Mutating a nanobody against MraZ

The target is the bacterial transcriptional regulator MraZ: MLFLGEYDYTIDAKQRLAIPAEVRDVLNPEVHGAAFIAAPGGNGSLWLWPEKTFERLSTEFDSSLLGDDQLDDFERLMFSQAARVPLDSAGRVRLPARLLTQYGLKDSVKVLGVRDHLELVDPVEWEAERKRLEPAKEEMIKSARRTMADRRRKLDQ

The starting nanobody, numbered sequentially along its chain, is: QVQLVESGGGLVQAGGSLRLSCAASGFTSGILLMAWYRQAPGKQRELVAAIVNGRDTLYADFVKGRFTISRGNAKNTVYLQMNSLSVEDTAVYYCATLSVLEGGRLEKYWGQGTQVTVSS

Predicted starting complex, target first:
Amino acid sequence: MLFLGEYDYTIDAKQRLAIPAEVRDVLNPEVHGAAFIAAPGGNGSLWLWPEKTFERLSTEFDSSLLGDDQLDDFERLMFSQAARVPLDSAGRVRLPARLLTQYGLKDSVKVLGVRDHLELVDPVEWEAERKRLEPAKEEMIKSARRTMADRRRKLDQ
Amino acid sequence: QVQLVESGGGLVQAGGSLRLSCAASGFTSGILLMAWYRQAPGKQRELVAAIVNGRDTLYADFVKGRFTISRGNAKNTVYLQMNSLSVEDTAVYYCATLSVLEGGRLEKYWGQGTQVTVSS
């Protein structure tokens, strides 16, 4: 399962957001569930996980990663701010108003496919991030190509 | 792979301040949180501070308001402002990430560490 692309979507007056057809096409309800989990993600964004993917992720929250005290606080932050958002028959989810306010999501949103989850971001903030990354893009590609070539040479030996 | 580069360590007198920085590079789209850990000689590595979702902060009890973790303007950069330092804060300080891998797995990545030495 692989979530790809970026999509310009609208959150309607009933707080509903369409899930891209390309994303829905790769979901299997028996493997991924019939809902998403909206939860805190990286860099101040809200992420949507397939329900069963998030369930599996949550079993990875153990003391080997953070320590006992910090794990409790981390779990309280993650789970208390999460919501289960079922996919309706029209391919939409309904986002709680508290999450929309908390993450600054208004009527326009950018939906990003990030392999096994979706990222919901403000379009203005996303455009600023793209502009920040553009000057470094060519050098990042060159660096990745060198790394891949070096790994290929080691494998051929 | 995520690469972490720390800076800002050094020698400081007790009562003084230091600011540590960490920049993450490489595959950063899966970073769920960034954190500072420390390890003094003969002791286990311990959490100092973490920033979750780029906004929510966690601190170890020993910090007692002396340290502040914050997100930098550059994506995937964090700082640790350390004030009112004491000799007991002498340690190697490590930047770490908790990153989501394919299949919902989590992995912790470490920097090489930066030495902080507090003299009396």

All structures and outcomes here are computed predictions rather than measurements, and real binding may differ.

Step 1. The pair p.Asp56Ser/p.Gly104Ala ranks higher than the starting design and becomes the incumbent. In CDR3, Gly104 only grazes MraZ, whereas Ala104 rests against target Leu57 and hydrogen-bonds through its backbone to target Asp116. The added methyl group may both fill a small space and steady the loop. In CDR2, Ser56 keeps the aspartate's contact with target Leu77. This step alone cannot divide the credit.

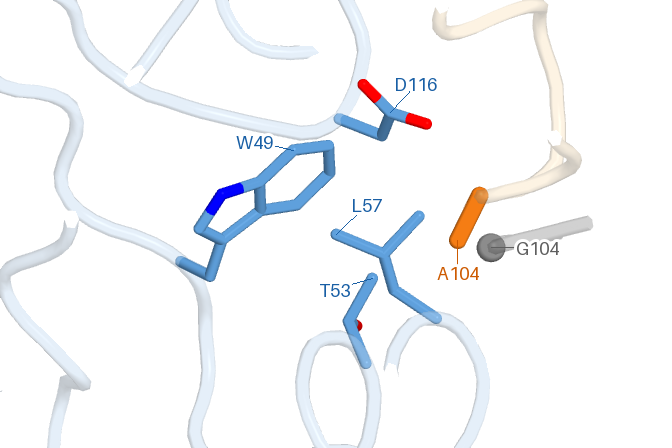
The p.Gly104Ala site, with the old residue in gray, the new in orange, and target Trp49, Thr53, Leu57 and Asp116 in blue. These views use one predicted model apiece and draw its polar contacts as dashes; some don't hold up in repeat predictions, and the text doesn't count them.

Step 2. With p.Asn53Leu/p.Leu106Met, predicted binding is far weaker, and the incumbent stays. Its CDR2 Asn53 hydrogen-bonds to target Tyr103 and the backbone of target Gly41 and Ser45, while its Leu106 lies against target Leu57, Glu60 and Phe61. Leucine cannot replace asparagine's side-chain hydrogen bonds, a plausible cause, but the variant has no reliable placement on MraZ and either mutation could be responsible.

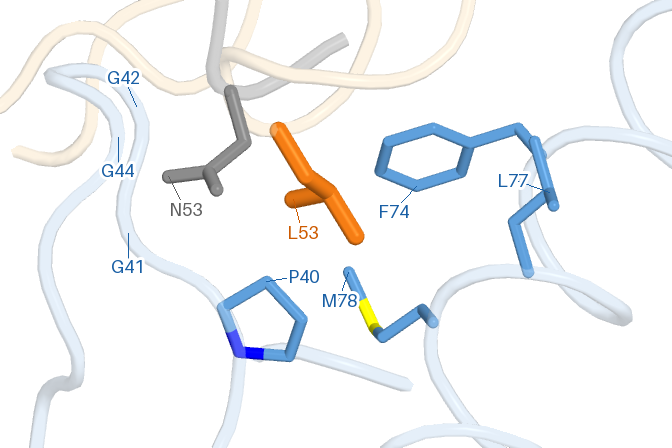
The p.Asn53Leu site, with target Pro40, Gly41, Gly44 and Phe74.

Step 3. The combination p.Gly30Tyr/p.Leu33Asn scores far below the incumbent and is dropped. In CDR1, Gly30 brushes target Gly42 and Trp47, and Leu33 meets target Leu66 and Phe74. Tyrosine may crowd the loop, or asparagine may suit those nonpolar neighbors poorly, but the new pose is too uncertain to tell.

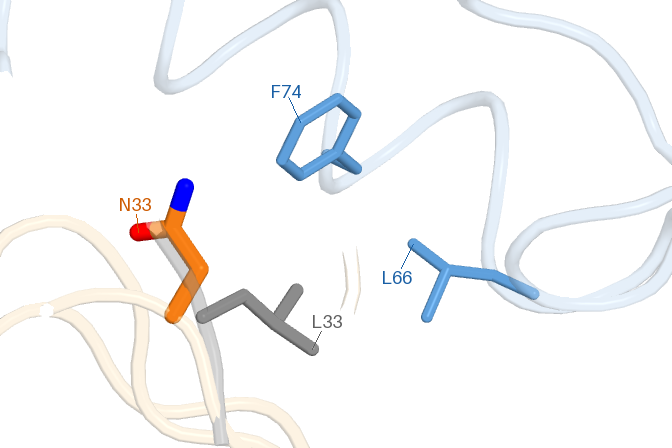
The p.Leu33Asn site beside target Leu66 and Phe74, with the variant overlaid on the incumbent's pose.

Step 4. The reversion p.Ala104Gly is predicted to impair binding, so alanine is retained. Glycine gives up the firm contact with target Leu57 and the hydrogen bond to target Asp116, and nanobody Val100 loses target Trp47. New CDR2 contacts apparently do not compensate. Because Ser56 is still present, this comparison isolates a benefit from Ala104.

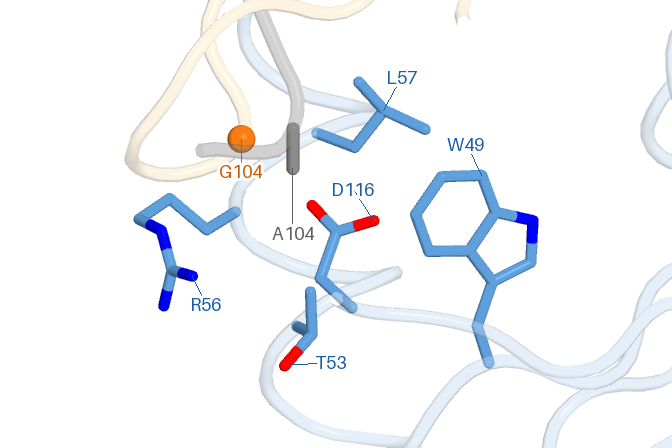
The p.Ala104Gly site, with target Trp49, Arg56, Leu57 and Asp116.

Step 5. Predicted binding is stronger with p.Glu102Arg/p.Glu107Ser, and both CDR3 mutations are carried forward. Glu102 scarcely reaches target Arg115 and Asp116, while Arg102 lies against Arg115 despite their shared positive charge. Arginines can stack their flat guanidinium groups, and the neighboring aspartate might offset the repulsion. Neither residue at nanobody position 107 makes a lasting target contact.

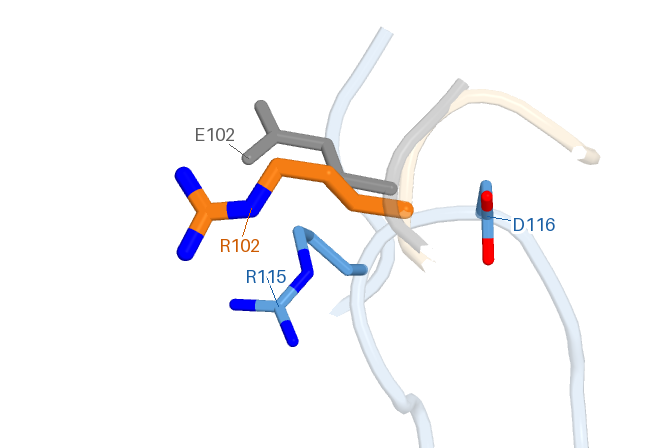
The p.Glu102Arg site, with target Arg115 and Asp116.

Step 6. The pair p.Leu32Val/p.Val100Trp ranks far lower and is discarded. In CDR1, Leu32 reaches target Gly41, Phe74 and Met78; the shorter valine meets only Pro40 and Gly41. In CDR3, Trp100 keeps valine's contacts with target Trp47 and Trp49, adds others including Phe54, Leu57 and Met78, and hydrogen-bonds to the target Pro40 backbone. However, the nanobody shifts, and its Ile31 loses a backbone hydrogen bond with target Asn43. A bulky residue may gain local contacts at the expense of the overall fit.

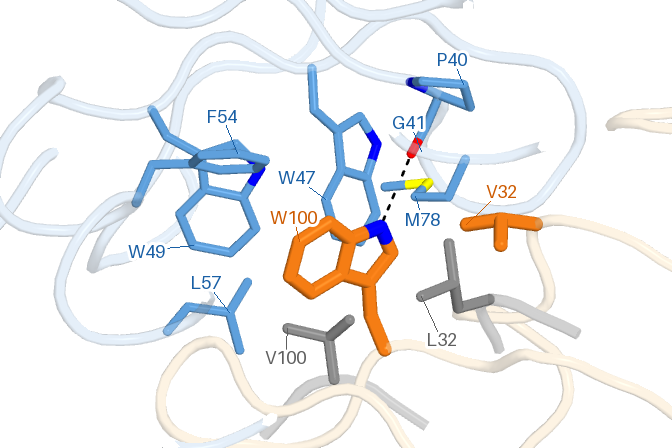
The p.Leu32Val/p.Val100Trp sites, with target Pro40, Trp47, Trp49, Leu57 and Met78.

Step 7. Introducing p.Gly30Asn/p.Leu32Ile is predicted to be highly damaging, leaving the incumbent in place. Asn30, like glycine, hardly engages MraZ. Ile32 touches target Gly41 and Trp47 but not Phe74 or Met78, and the bond between nanobody Ile31 and target Asn43 again disappears. Both isoleucine and valine branch next to the backbone, which suggests that leucine's shape matters, although neither is tested alone.

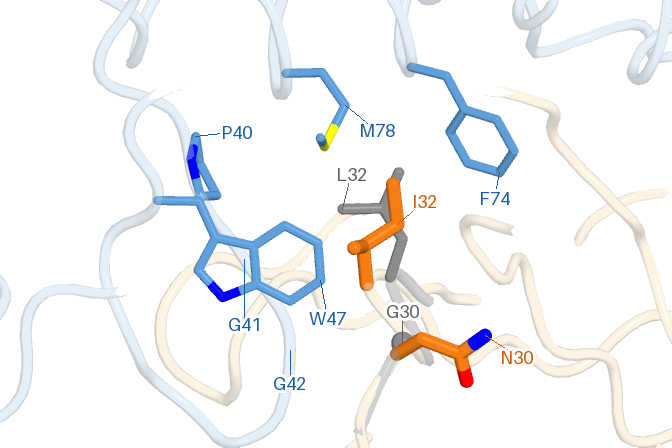
The p.Gly30Asn/p.Leu32Ile sites, with target Gly41, Trp47, Phe74 and Met78.

Step 8. On its own, p.Gly54Gln scores below the incumbent and is not kept. Gly54 has no stable target contact, and glutamine adds one with target Asn43. Yet the adjacent nanobody Asn53 loses its hydrogen bonds to the backbone of target Gly41 and Ser45. Glycine probably permits a CDR2 conformation that positions its neighbor.

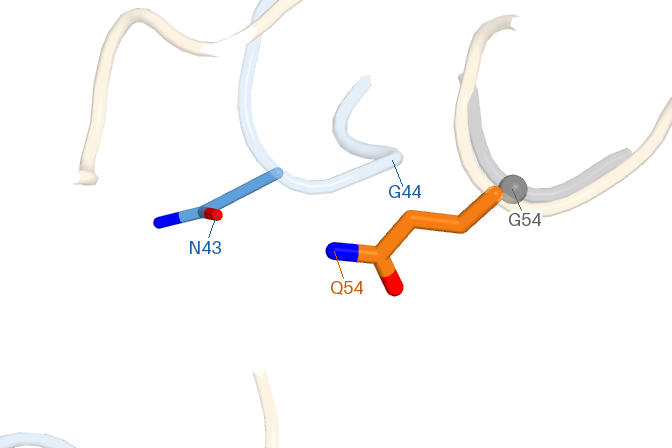
The p.Gly54Gln site, with target Asn43 and Gly44.

Step 9. After p.Ala104Trp/p.Lys108His, predicted binding is much weaker, and both mutations are rejected. In the incumbent, Ala104 sits against target Leu57, and Lys108 hydrogen-bonds to the backbone of target Ser64 and Leu65. Tryptophan may be too large for the first site and histidine too short for the second, though no dependable pose is available to check either idea.

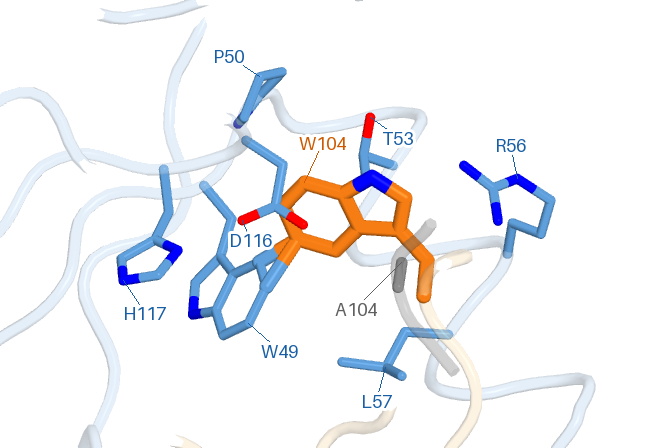
The p.Ala104Trp site, with target Trp49, Thr53, Leu57 and Asp116.

Step 10. The variant p.Arg102Tyr/p.Ala104Asp ranks far lower and is set aside. It replaces the residues that touch target Arg115 and Leu57, and its own contacts cannot be assigned with confidence. Asp104 would bring a negative charge near target Asp116 and nonpolar Leu57, a likely penalty, but losing Arg102 may also contribute.

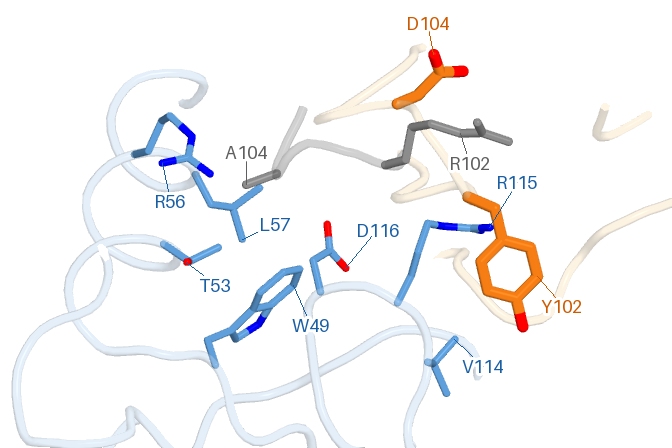
The p.Arg102Tyr/p.Ala104Asp variant overlaid on the incumbent's pose, with target Leu57, Arg115 and Asp116.

Step 11. The reversion p.Arg102Glu is predicted to impair binding greatly, so arginine remains. Glutamate makes only glancing contact with target Arg115 and Asp116, while nanobody Ile31 loses its bond to target Asn43 and nanobody Val100 leaves target Trp47. With Ser107 unchanged, this isolates the value of Arg102. Simply pairing opposite charges with target Arg115 would have suggested the reverse result.

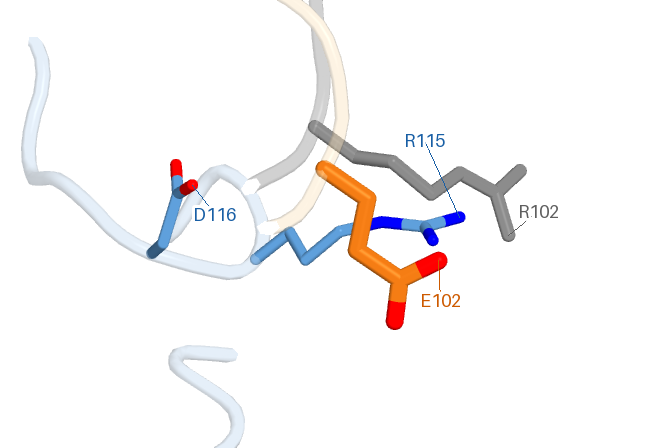
The p.Arg102Glu site, with target Arg115 and Asp116.

Step 12. The mutation p.Val100Ile is predicted to be advantageous and gives the new incumbent. Isoleucine preserves valine's contacts with target Trp47 and Trp49 and also reaches target Gly41. Its extra carbon seems to fill available space without disturbing the rest of the interface, unlike the rearrangement that accompanies tryptophan in step 6.

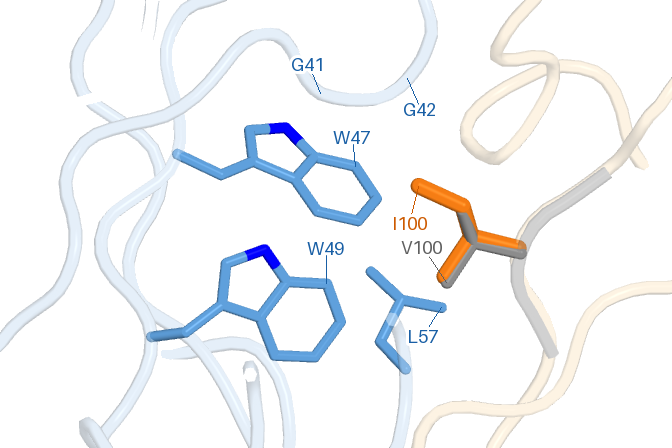
The p.Val100Ile site, with target Gly41, Trp47 and Trp49.

Step 13. With p.Ser29Asn, predicted binding is about the same, and the incumbent keeps serine. Both residues hydrogen-bond to target Asn43 through their own backbone, which may explain why this CDR1 exchange is tolerated.

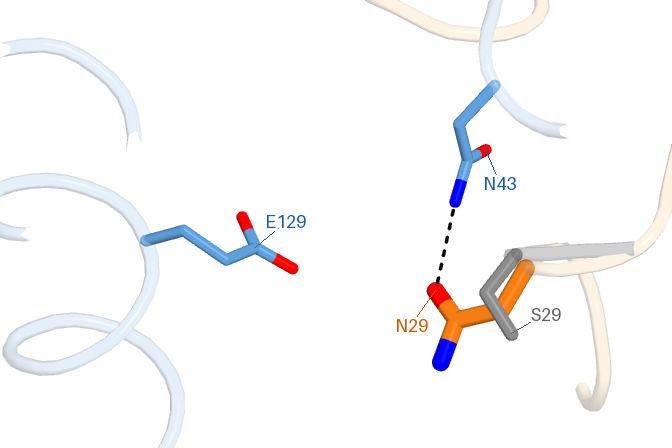
The p.Ser29Asn site, with target Asn43 and Glu129.

Step 14. Together, p.Leu32Thr/p.Arg102Gln score far below the incumbent and are abandoned. The variant cannot be placed reliably, so only the old contacts offer clues. Threonine is shorter and more polar than the leucine that reaches target Phe74 and Met78, and glutamine lacks the charged group of the arginine beside target Arg115. Either loss could matter.

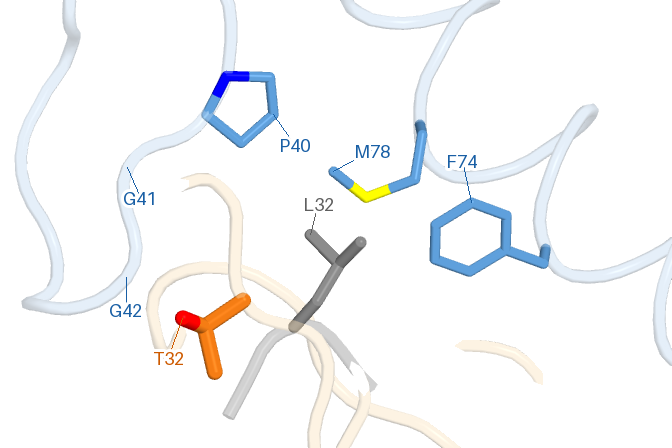
The p.Leu32Thr site, with target Gly41, Phe74 and Met78.

Step 15. The pair p.Arg102Ser/p.Leu106Ala is predicted to be severely damaging, and the incumbent stands. Ser102 only skims target Arg115 and Asp116. Leu106 spans target Leu57, Glu60, Phe61 and Leu65, with a backbone hydrogen bond to Glu60, whereas alanine retains only Phe61. Nanobody Ile100 also trades target Gly41 and Trp47 for Leu57. Both shortened side chains probably sacrifice useful packing, in unknown proportions.

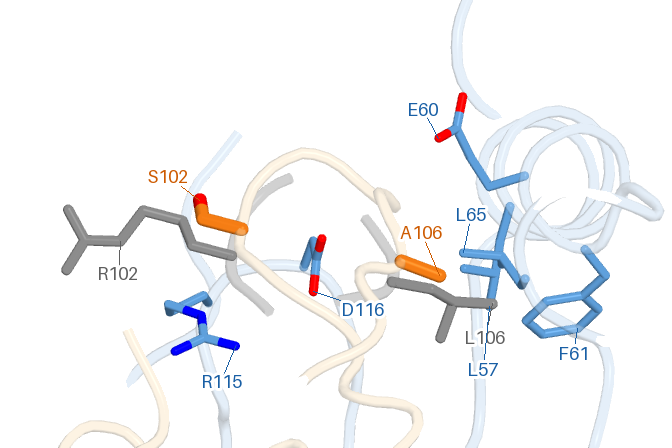
The p.Arg102Ser/p.Leu106Ala sites, with target Leu57, Glu60, Phe61, Leu65 and Arg115.

The best design carries p.Asp56Ser/p.Val100Ile/p.Glu102Arg/p.Gly104Ala/p.Glu107Ser, ranks far higher than the start and has a confidently predicted interface: QVQLVESGGGLVQAGGSLRLSCAASGFTSGILLMAWYRQAPGKQRELVAAIVNGRSTLYADFVKGRFTISRGNAKNTVYLQMNSLSVEDTAVYYCATLSILRGARLSKYWGQGTQVTVSS

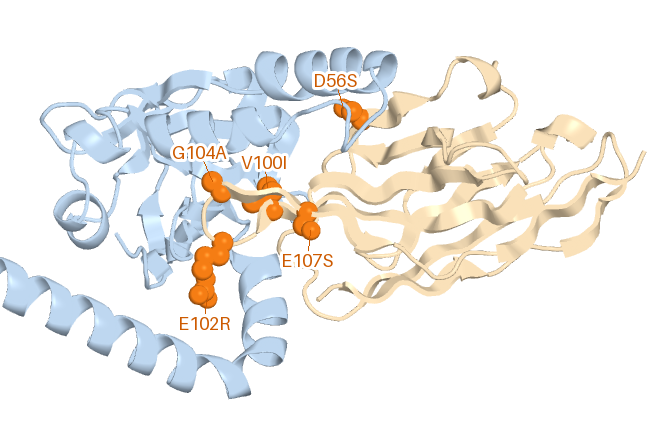
The final complex, with MraZ in pale blue, the nanobody in pale orange and the mutated side chains as orange spheres.

Against MraZ, the predictions favor nonpolar side chains of closely fitting size: Leu32 against target Phe74 and Met78, Ile100 against target Trp47 and Trp49, a small Ala104 against target Leu57, and Leu106 across target Leu57, Phe61 and Leu65. They also favor arginine at nanobody position 102, beside target Arg115 and Asp116. Single mutations support Ile100, Arg102 and Ala104. Ser56, which hydrogen-bonds to target Gln81 in the final model, and Ser107 are never tested alone.

Around this packing, the predictions favor hydrogen bonds to the target's backbone: from the main chain of nanobody residues 29 and 31 to Asn43, from nanobody Asn53 to Gly41 and Ser45, and from nanobody Lys108 to Ser64 and Leu65. Glycine is preferred over glutamine at nanobody position 54. The changes to avoid in the binder, inferred mostly from paired mutations, are beta-branched residues at 32, tryptophan at 100, glutamate at 102, bulk or negative charge at 104, a shortened side chain at 106, and replacement of the hydrogen-bonding side chains at 53 and 108.